Engineer: The target is a cold-shock domain (CSD) protein from Gemmatimonadota, and its site spans strands and neighbouring loops.

Target sequence: MSQSKRPDDLAREAAGEPPQPIGTVATRIGTVKYWREEKGYGAIASDATAPWDIWCHFMHIAEMPGFRSLEPGQRVDVEYIRMDQESFRFIATRVRRLDAA

Starting minibinder, 92 residues: SEEEEEFFFLFGFSGEISEYFFKVALELFEEVKKKGIHFKNYKELFDFLDELFEKLLEKLKKEHGIEIEDKKKRKQAKRAFQIFFYELLQKN

Backbone model:
């Protein structure tokens, strides 16, 4: 059951921002959109945050032994926080790779 | 420590090289702290650490004659440096 929209959420939508308040945390399924190997970070797309991608740094990749890296198309379980960073509005705090279905 | 063990294990560096590596990394951390540099977000911090790692490599070569020429080892060393530096920021 979806939550009722608050006045603050409506103002953020009018300004072209996500409705979630800064600091809101959630966990969803996403798909790696791109990965900049030289930088060790990339973007994850999720229906829950569309059209805003979730930024992910290699330090937040969990359950991956050895060198931590992602590939475009990799499905993930992504825990994220509503936080601004350049054009990003969500930052991953924990990312776990999922098996291909 | 776990970071030192992971770095040591993954790279095959001697304990002496590892000691110099983290000694120089700490010196650079203290320089950054002294300058009062602040980061707006994670990307800005880690982009800065990419550049700072090059300075670490220069100091290791000039001060201790240590070069990490293998591309795979260098990438792994940068990851260890970034983790080390980030954890220091969290604690200070």
């Amino acid at each position: 059951m979806s939550q009722s929209k608050r006045p603050d959420d409506l103002a953020r939508e009018a300004a072209g921002e996500p409705p979630q308040p800064i600091g809101t945390v959630a966990t969803r399924i996403g798909t790696v959109k791109y990965w900049r190997e030289e930088k060790g970070y990339g973007a994850i797309a999720s229906d829950a945050t569309a059209p805003w991608d979730i930024w992910c740094h290699f330090m937040h990749i969990a359950e991956m032994p050895g060198f931590r890296s992602l590939e475009p198309g990799q499905r993930v379980d992504v825990e994220y926080i509503r936080m601004d960073q350049e054009s990003f509005r969500f930052i991953a705090t924990r990312v776990r790779r999922l098996d291909a279905a | 420590s776990e970071e030192e063990e992971e770095f040591f294990f993954l790279f095959g560096f001697s304990g002496e090289i590892s000691e110099y590596f983290f000694k120089v990394a700490l010196e650079l951390f203290e320089e950054v702290k002294k300058k009062g540099i602040h980061f707006k977000n994670y990307k800005e911090l880690f982009d800065f650490l990419d550049e700072l790692f090059e300075k670490l490599l220069e100091k290791l070569k000039k001060e201790h004659g240590i070069e990490i020429e293998d591309k795979k080892k260098r990438k792994q060393a940068k990851r260890a440096f970034q983790i080390f530096f980030y954890e220091l920021l969290q604690k200070n």

How do they meet?

Analyst: All structures and binding effects here come from a prediction model, not from experiments. Binder helix 3 lies against target Y41, W55, H57, M59 and Q85, while helix 4 covers target F58, M59 and F67. Each candidate is built on and compared with the reference, the best design so far.

Engineer: What does the binder mutation Q82I do?

Analyst: It is predicted to stabilize the complex and becomes the reference. This helix 4 position touches target F58 before and after, and nonpolar isoleucine probably suits the ring better. The gain comes despite binder D50 and K78 losing polar links to target K39 and E38.

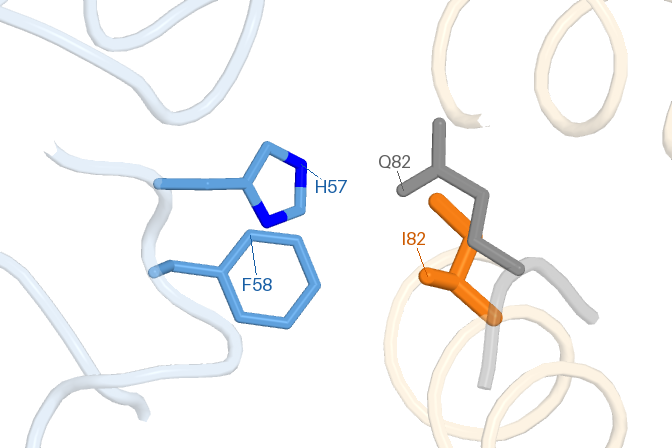
Q82I beside target H57 and F58, with the old side chain gray, the new one orange and target residues blue. Here and below, any dashes link polar atoms that lie close in one sampled model; the text goes by what most predictions agree on, which may be fewer bonds.

Engineer: And F46Y, in helix 3?

Analyst: Computed binding goes down, so F46 stays. Tyrosine keeps target H57 and M59, adds W55 and hydrogen-bonds to H60. Binder D47 loses its salt bridge to target K39, but the contacts don't clearly explain the decline.

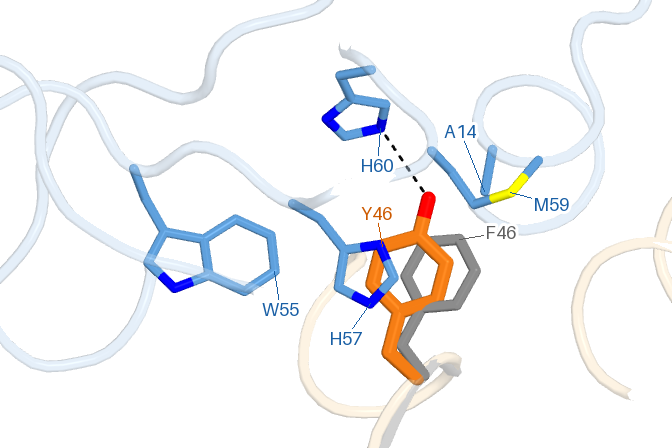
F46Y with target W55, H57, M59 and H60.

Engineer: What about R79Q, in helix 4?

Analyst: The modelled interface improves, and this candidate becomes the reference. Glutamine retains arginine's contacts with target F58 and F67 and its hydrogen bond to the R68 backbone, and now also packs against R68. Removing a positive charge near that target arginine may help. The binder shifts, bringing its F11 onto target F67 and its I83 onto target R68.

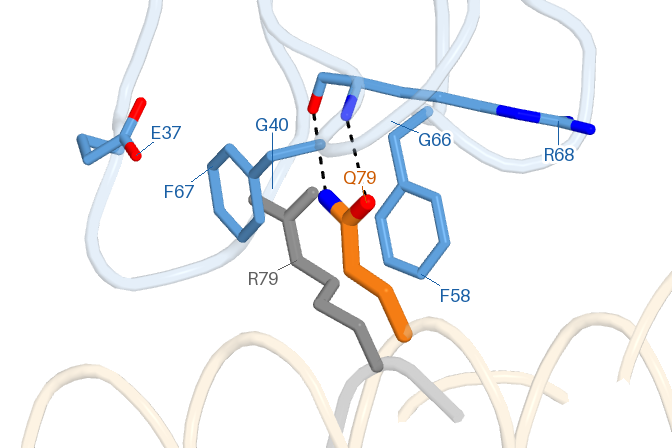
R79Q among target F58, G66, F67 and R68.

Engineer: How do Y42H and K43Q fare together?

Analyst: This helix 3 pair is predicted to be harmful and is dropped. Histidine keeps target W55 but gives up H60, M83 and I91, while glutamine loses target W55 and E86. Both keep their backbone hydrogen bonds to target Q85. Neither mutation can be blamed alone.

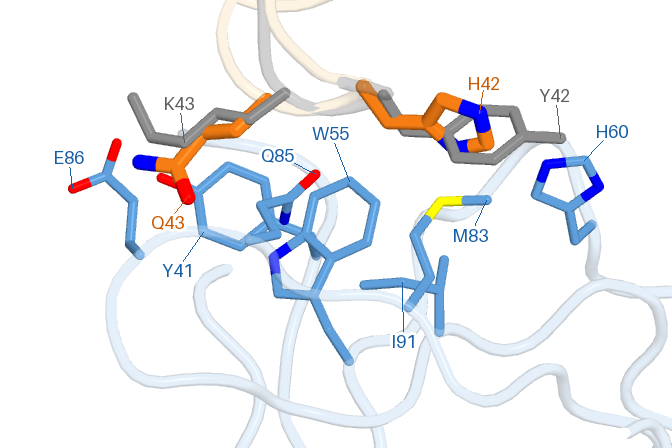
Y42H and K43Q near target W55, H60, Q85 and E86.

Engineer: And F46M with Q79E?

Analyst: Computed binding goes down sharply, and the reference stands. The candidate cannot be placed reliably, so its contacts are unknown. Losing the ring against target H57 and M59 could matter, as could putting a carboxylate by the target R68 backbone.

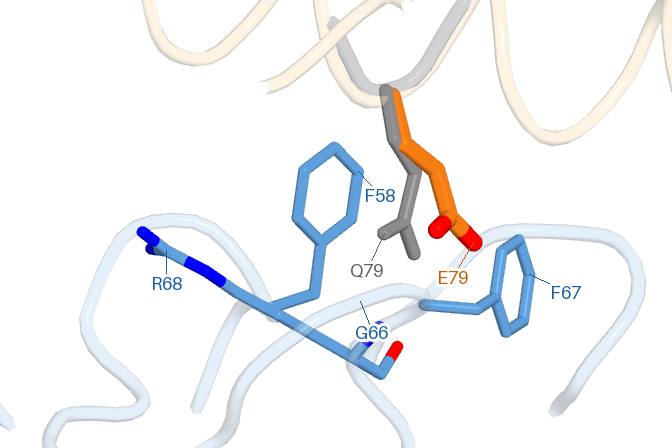
Q79E overlaid on the earlier pose, beside target F58, G66, F67 and R68.

Engineer: What happens with Y42Q and K75Q?

Analyst: Computed binding is about level, and neither is kept. Q42 hydrogen-bonds to target H60 but leaves M83 and I91. In helix 4, Q75 trades a salt bridge with target E37 for a hydrogen bond to E38. Gains and losses may cancel.

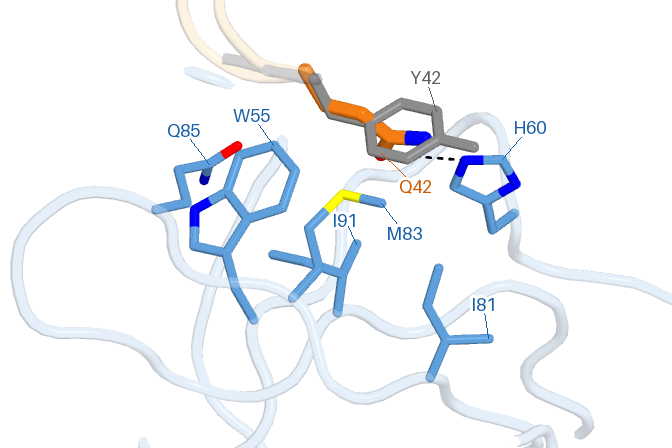
Y42Q with target W55, H60, M83, Q85 and I91.

Engineer: What about Q79A?

Analyst: It is predicted to destabilize the complex greatly, so Q79 stays. Alanine still touches target F58 and F67, but loses both the packing against R68 and the hydrogen bond to its backbone. Arginine and glutamine both make that bond, suggesting that this position needs reach and a polar tip.

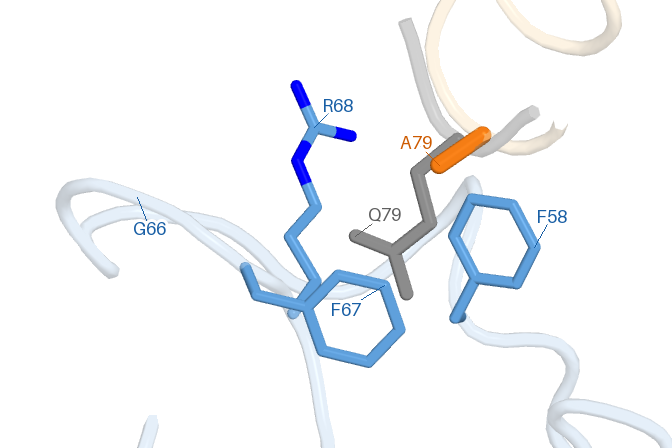
Q79A beside target F58, G66, F67 and R68.

Engineer: And L10N, in helix 1?

Analyst: It is predicted to be harmless, though not enough of a change to replace the reference. Neither side chain holds a steady target contact. Neighbouring binder F11 slips off target G66 and F67 at no apparent cost.

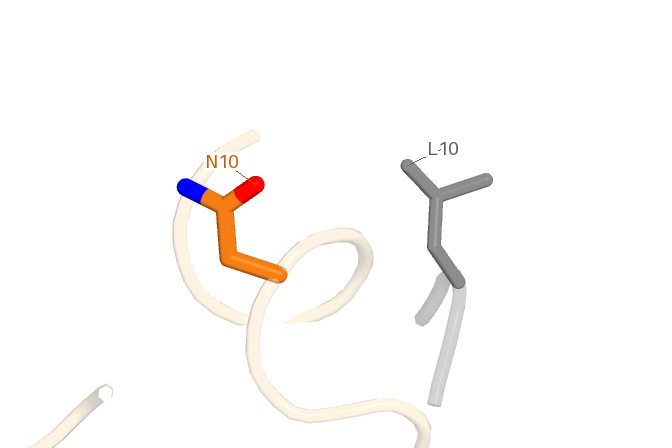
L10N, with no target residue close enough to draw.

Engineer: What does F46Y do on the present reference?

Analyst: The modelled interface fares about the same, and F46 remains. Tyrosine again adds target W55 and a hydrogen bond to H60, while binder Y86 loses its own bond to that histidine. In neither background do the extra contacts bring a benefit.

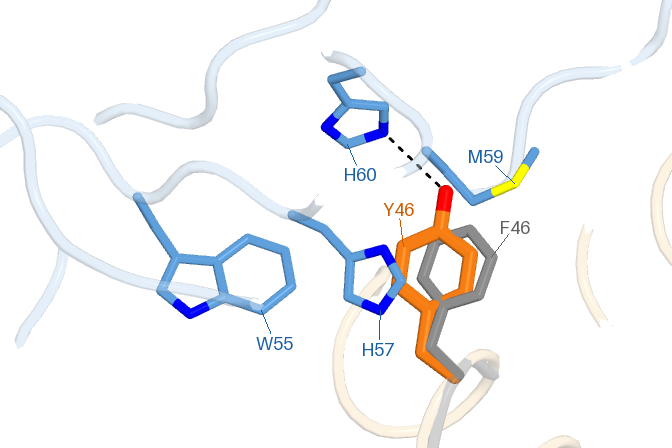
F46Y near target W55, H57, M59 and H60.

Engineer: How about F11D?

Analyst: Computed binding hardly moves, and the reference is unchanged. Aspartate gives up the ring's contacts with target G66 and F67, so that helix 1 patch seems dispensable.

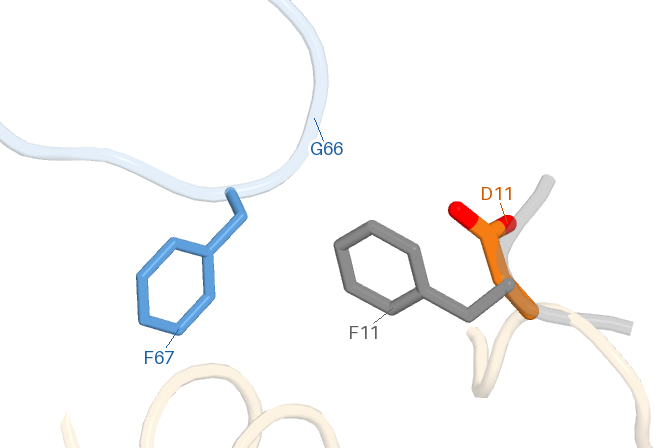
F11D beside target G66 and F67.

Engineer: And I83W with Y86Q, in helix 4?

Analyst: The modelled interface deteriorates, and both are discarded. Tryptophan touches target F58, M59 and R68 just as isoleucine does, while glutamine keeps target M59 but loses the hydrogen bond to H60. The binder shifts, perhaps to fit the bulkier ring, but the two effects are not separated.

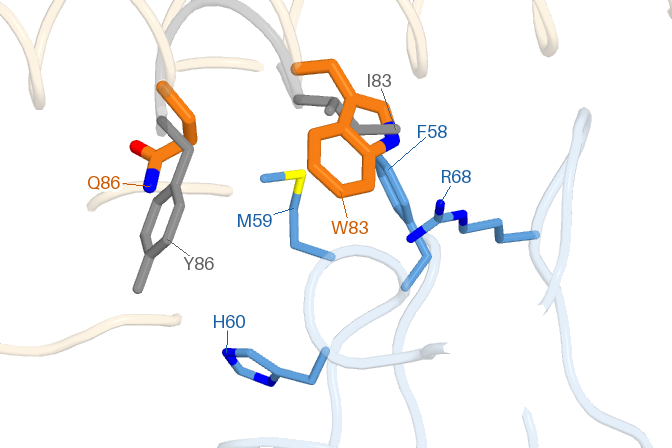
I83W and Y86Q with target F58, M59, H60 and R68.

Engineer: What does F7A do?

Analyst: It is predicted to be neutral and is not adopted. This helix 1 phenylalanine only grazes target G66, and alanine makes no lasting contact, so there is probably little to lose.

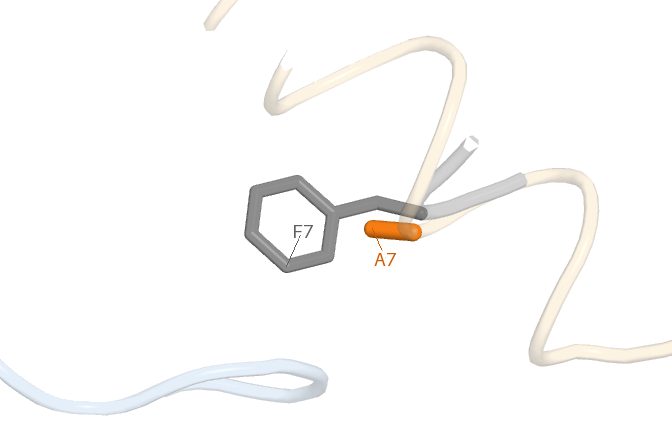
F7A, with no target residue within drawing distance.

Engineer: And F11I with Y86V?

Analyst: Computed binding holds roughly steady, so the reference stays. Isoleucine loses target G66 and F67. Valine keeps target M59 without tyrosine's hydrogen bond to H60, which suggests that bond is not essential.

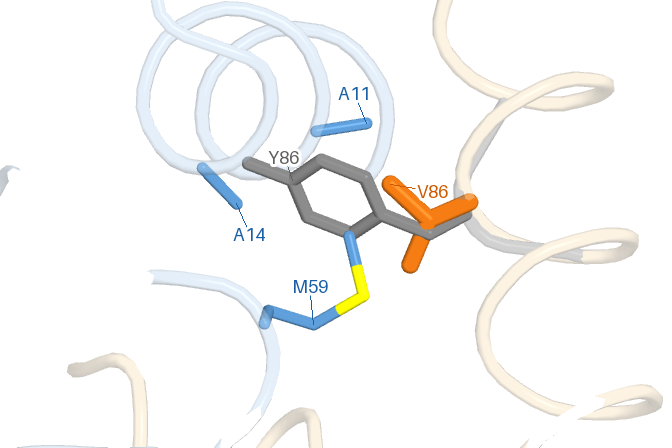
Y86V near target A11, A14 and M59.

Engineer: What about Y42K alone?

Analyst: The mutation is predicted to be harmless, but is not carried forward. Lysine retains target W55 and the backbone hydrogen bond to Q85 while losing H60, M83 and I91. An aromatic ring appears optional here.

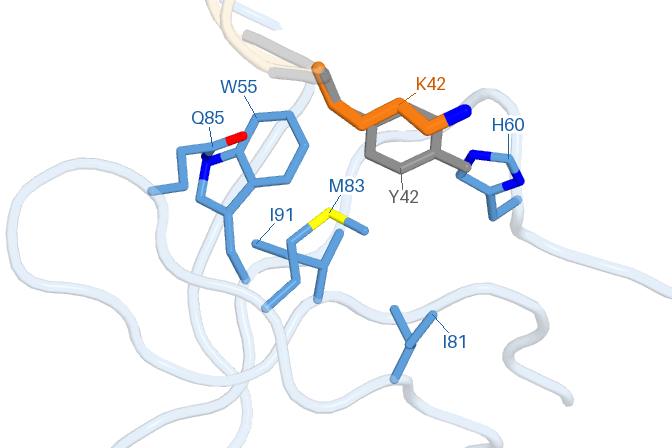
Y42K among target W55, H60, M83, Q85 and I91.

Engineer: How do Y42E and K75L fare?

Analyst: Computed binding goes up, making this candidate the reference. Glutamate hydrogen-bonds to target H60, giving up tyrosine's other contacts. Leucine loses the salt bridge to target E37, keeps F67 and adds E38. The binder shifts, and its Q76 meets target F67. A carboxylate may suit the histidine, and leucine the aromatic loop, but the credit belongs to the pair.

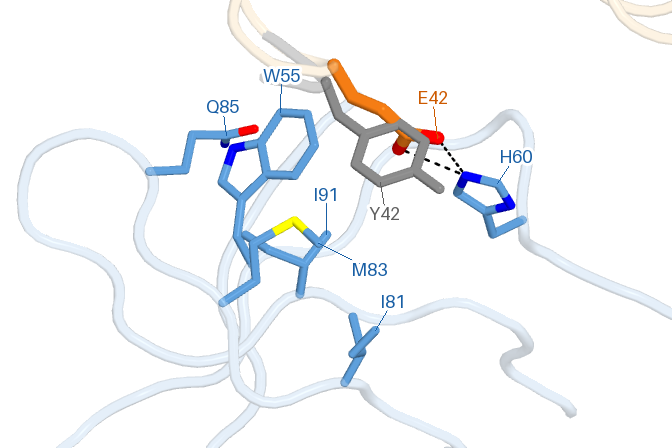
Y42E with target W55, H60, M83, Q85 and I91.

Engineer: And D47W, in helix 3?

Analyst: It is predicted to destabilize the complex, so D47 stays. Neither residue touches the target consistently in this background, so the contacts leave the result unexplained.

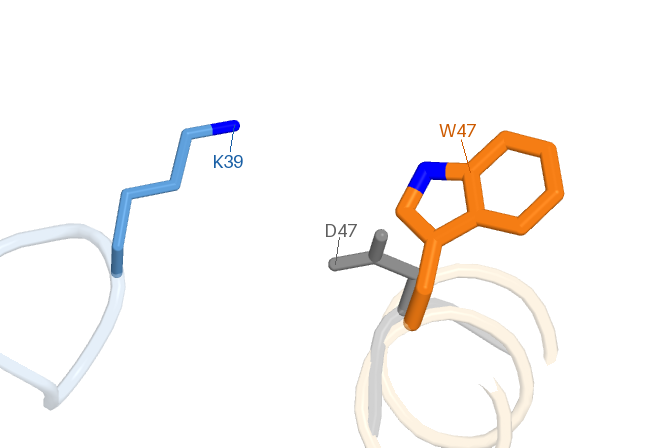
D47W near target K39.

Engineer: What does D50N do?

Analyst: The modelled interface is neither clearly better nor worse, and D50 is retained. Aspartate has no steady contact here, whereas asparagine reaches from helix 3 to hydrogen-bond with the target K39 backbone. Binder E42 and D47 also gain contacts, possibly offset as binder Q76 and I83 leave target F67 and R68.

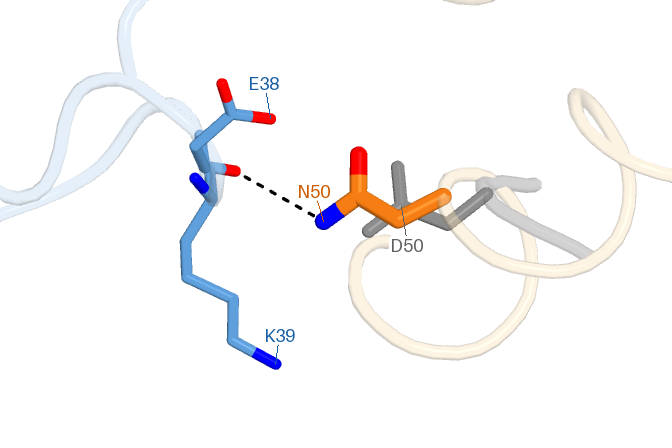
D50N beside target E38 and K39.

Engineer: Which design is best overall?

Analyst: The one carrying Q82I, R79Q, Y42E and K75L. Its computed binding is far above the starting design's, and its interface is confidently predicted.

Final sequence: SEEEEEFFFLFGFSGEISEYFFKVALELFEEVKKKGIHFKNEKELFDFLDELFEKLLEKLKKEHGIEIEDKKKRLQAKQAFIIFFYELLQKN

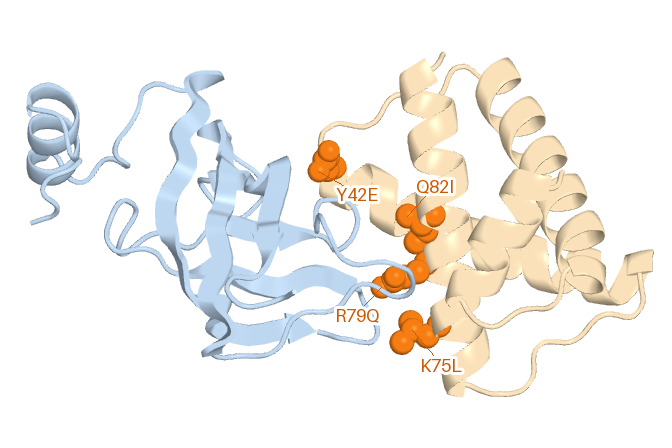
The final complex, with the target pale blue, the binder pale orange and the side chains that differ from the start as orange spheres.

Engineer: What does this target want from a binder?

Analyst: The predictions favor a largely nonpolar helix 4 face over target F58, M59 and F67, formed by binder L75, I82 and I83. Within it, position 79 does best with a neutral polar side chain long enough to hydrogen-bond to the target R68 backbone, as glutamine does.

On helix 3, they favor keeping binder F46 against target H57 and M59, and binder K43 by target Q85 and E86, though the lysine is only varied in a pair. Binder E42 facing target H60 is favored together with L75. Binder positions 7, 10, 11 and 86 tolerate substitution.

The predictions argue against alanine at 79 and tryptophan at 47, and against the pairs F46M with Q79E, Y42H with K43Q, and I83W with Y86Q. Tyrosine at 46 is neutral at best, showing that added contacts alone need not raise computed binding.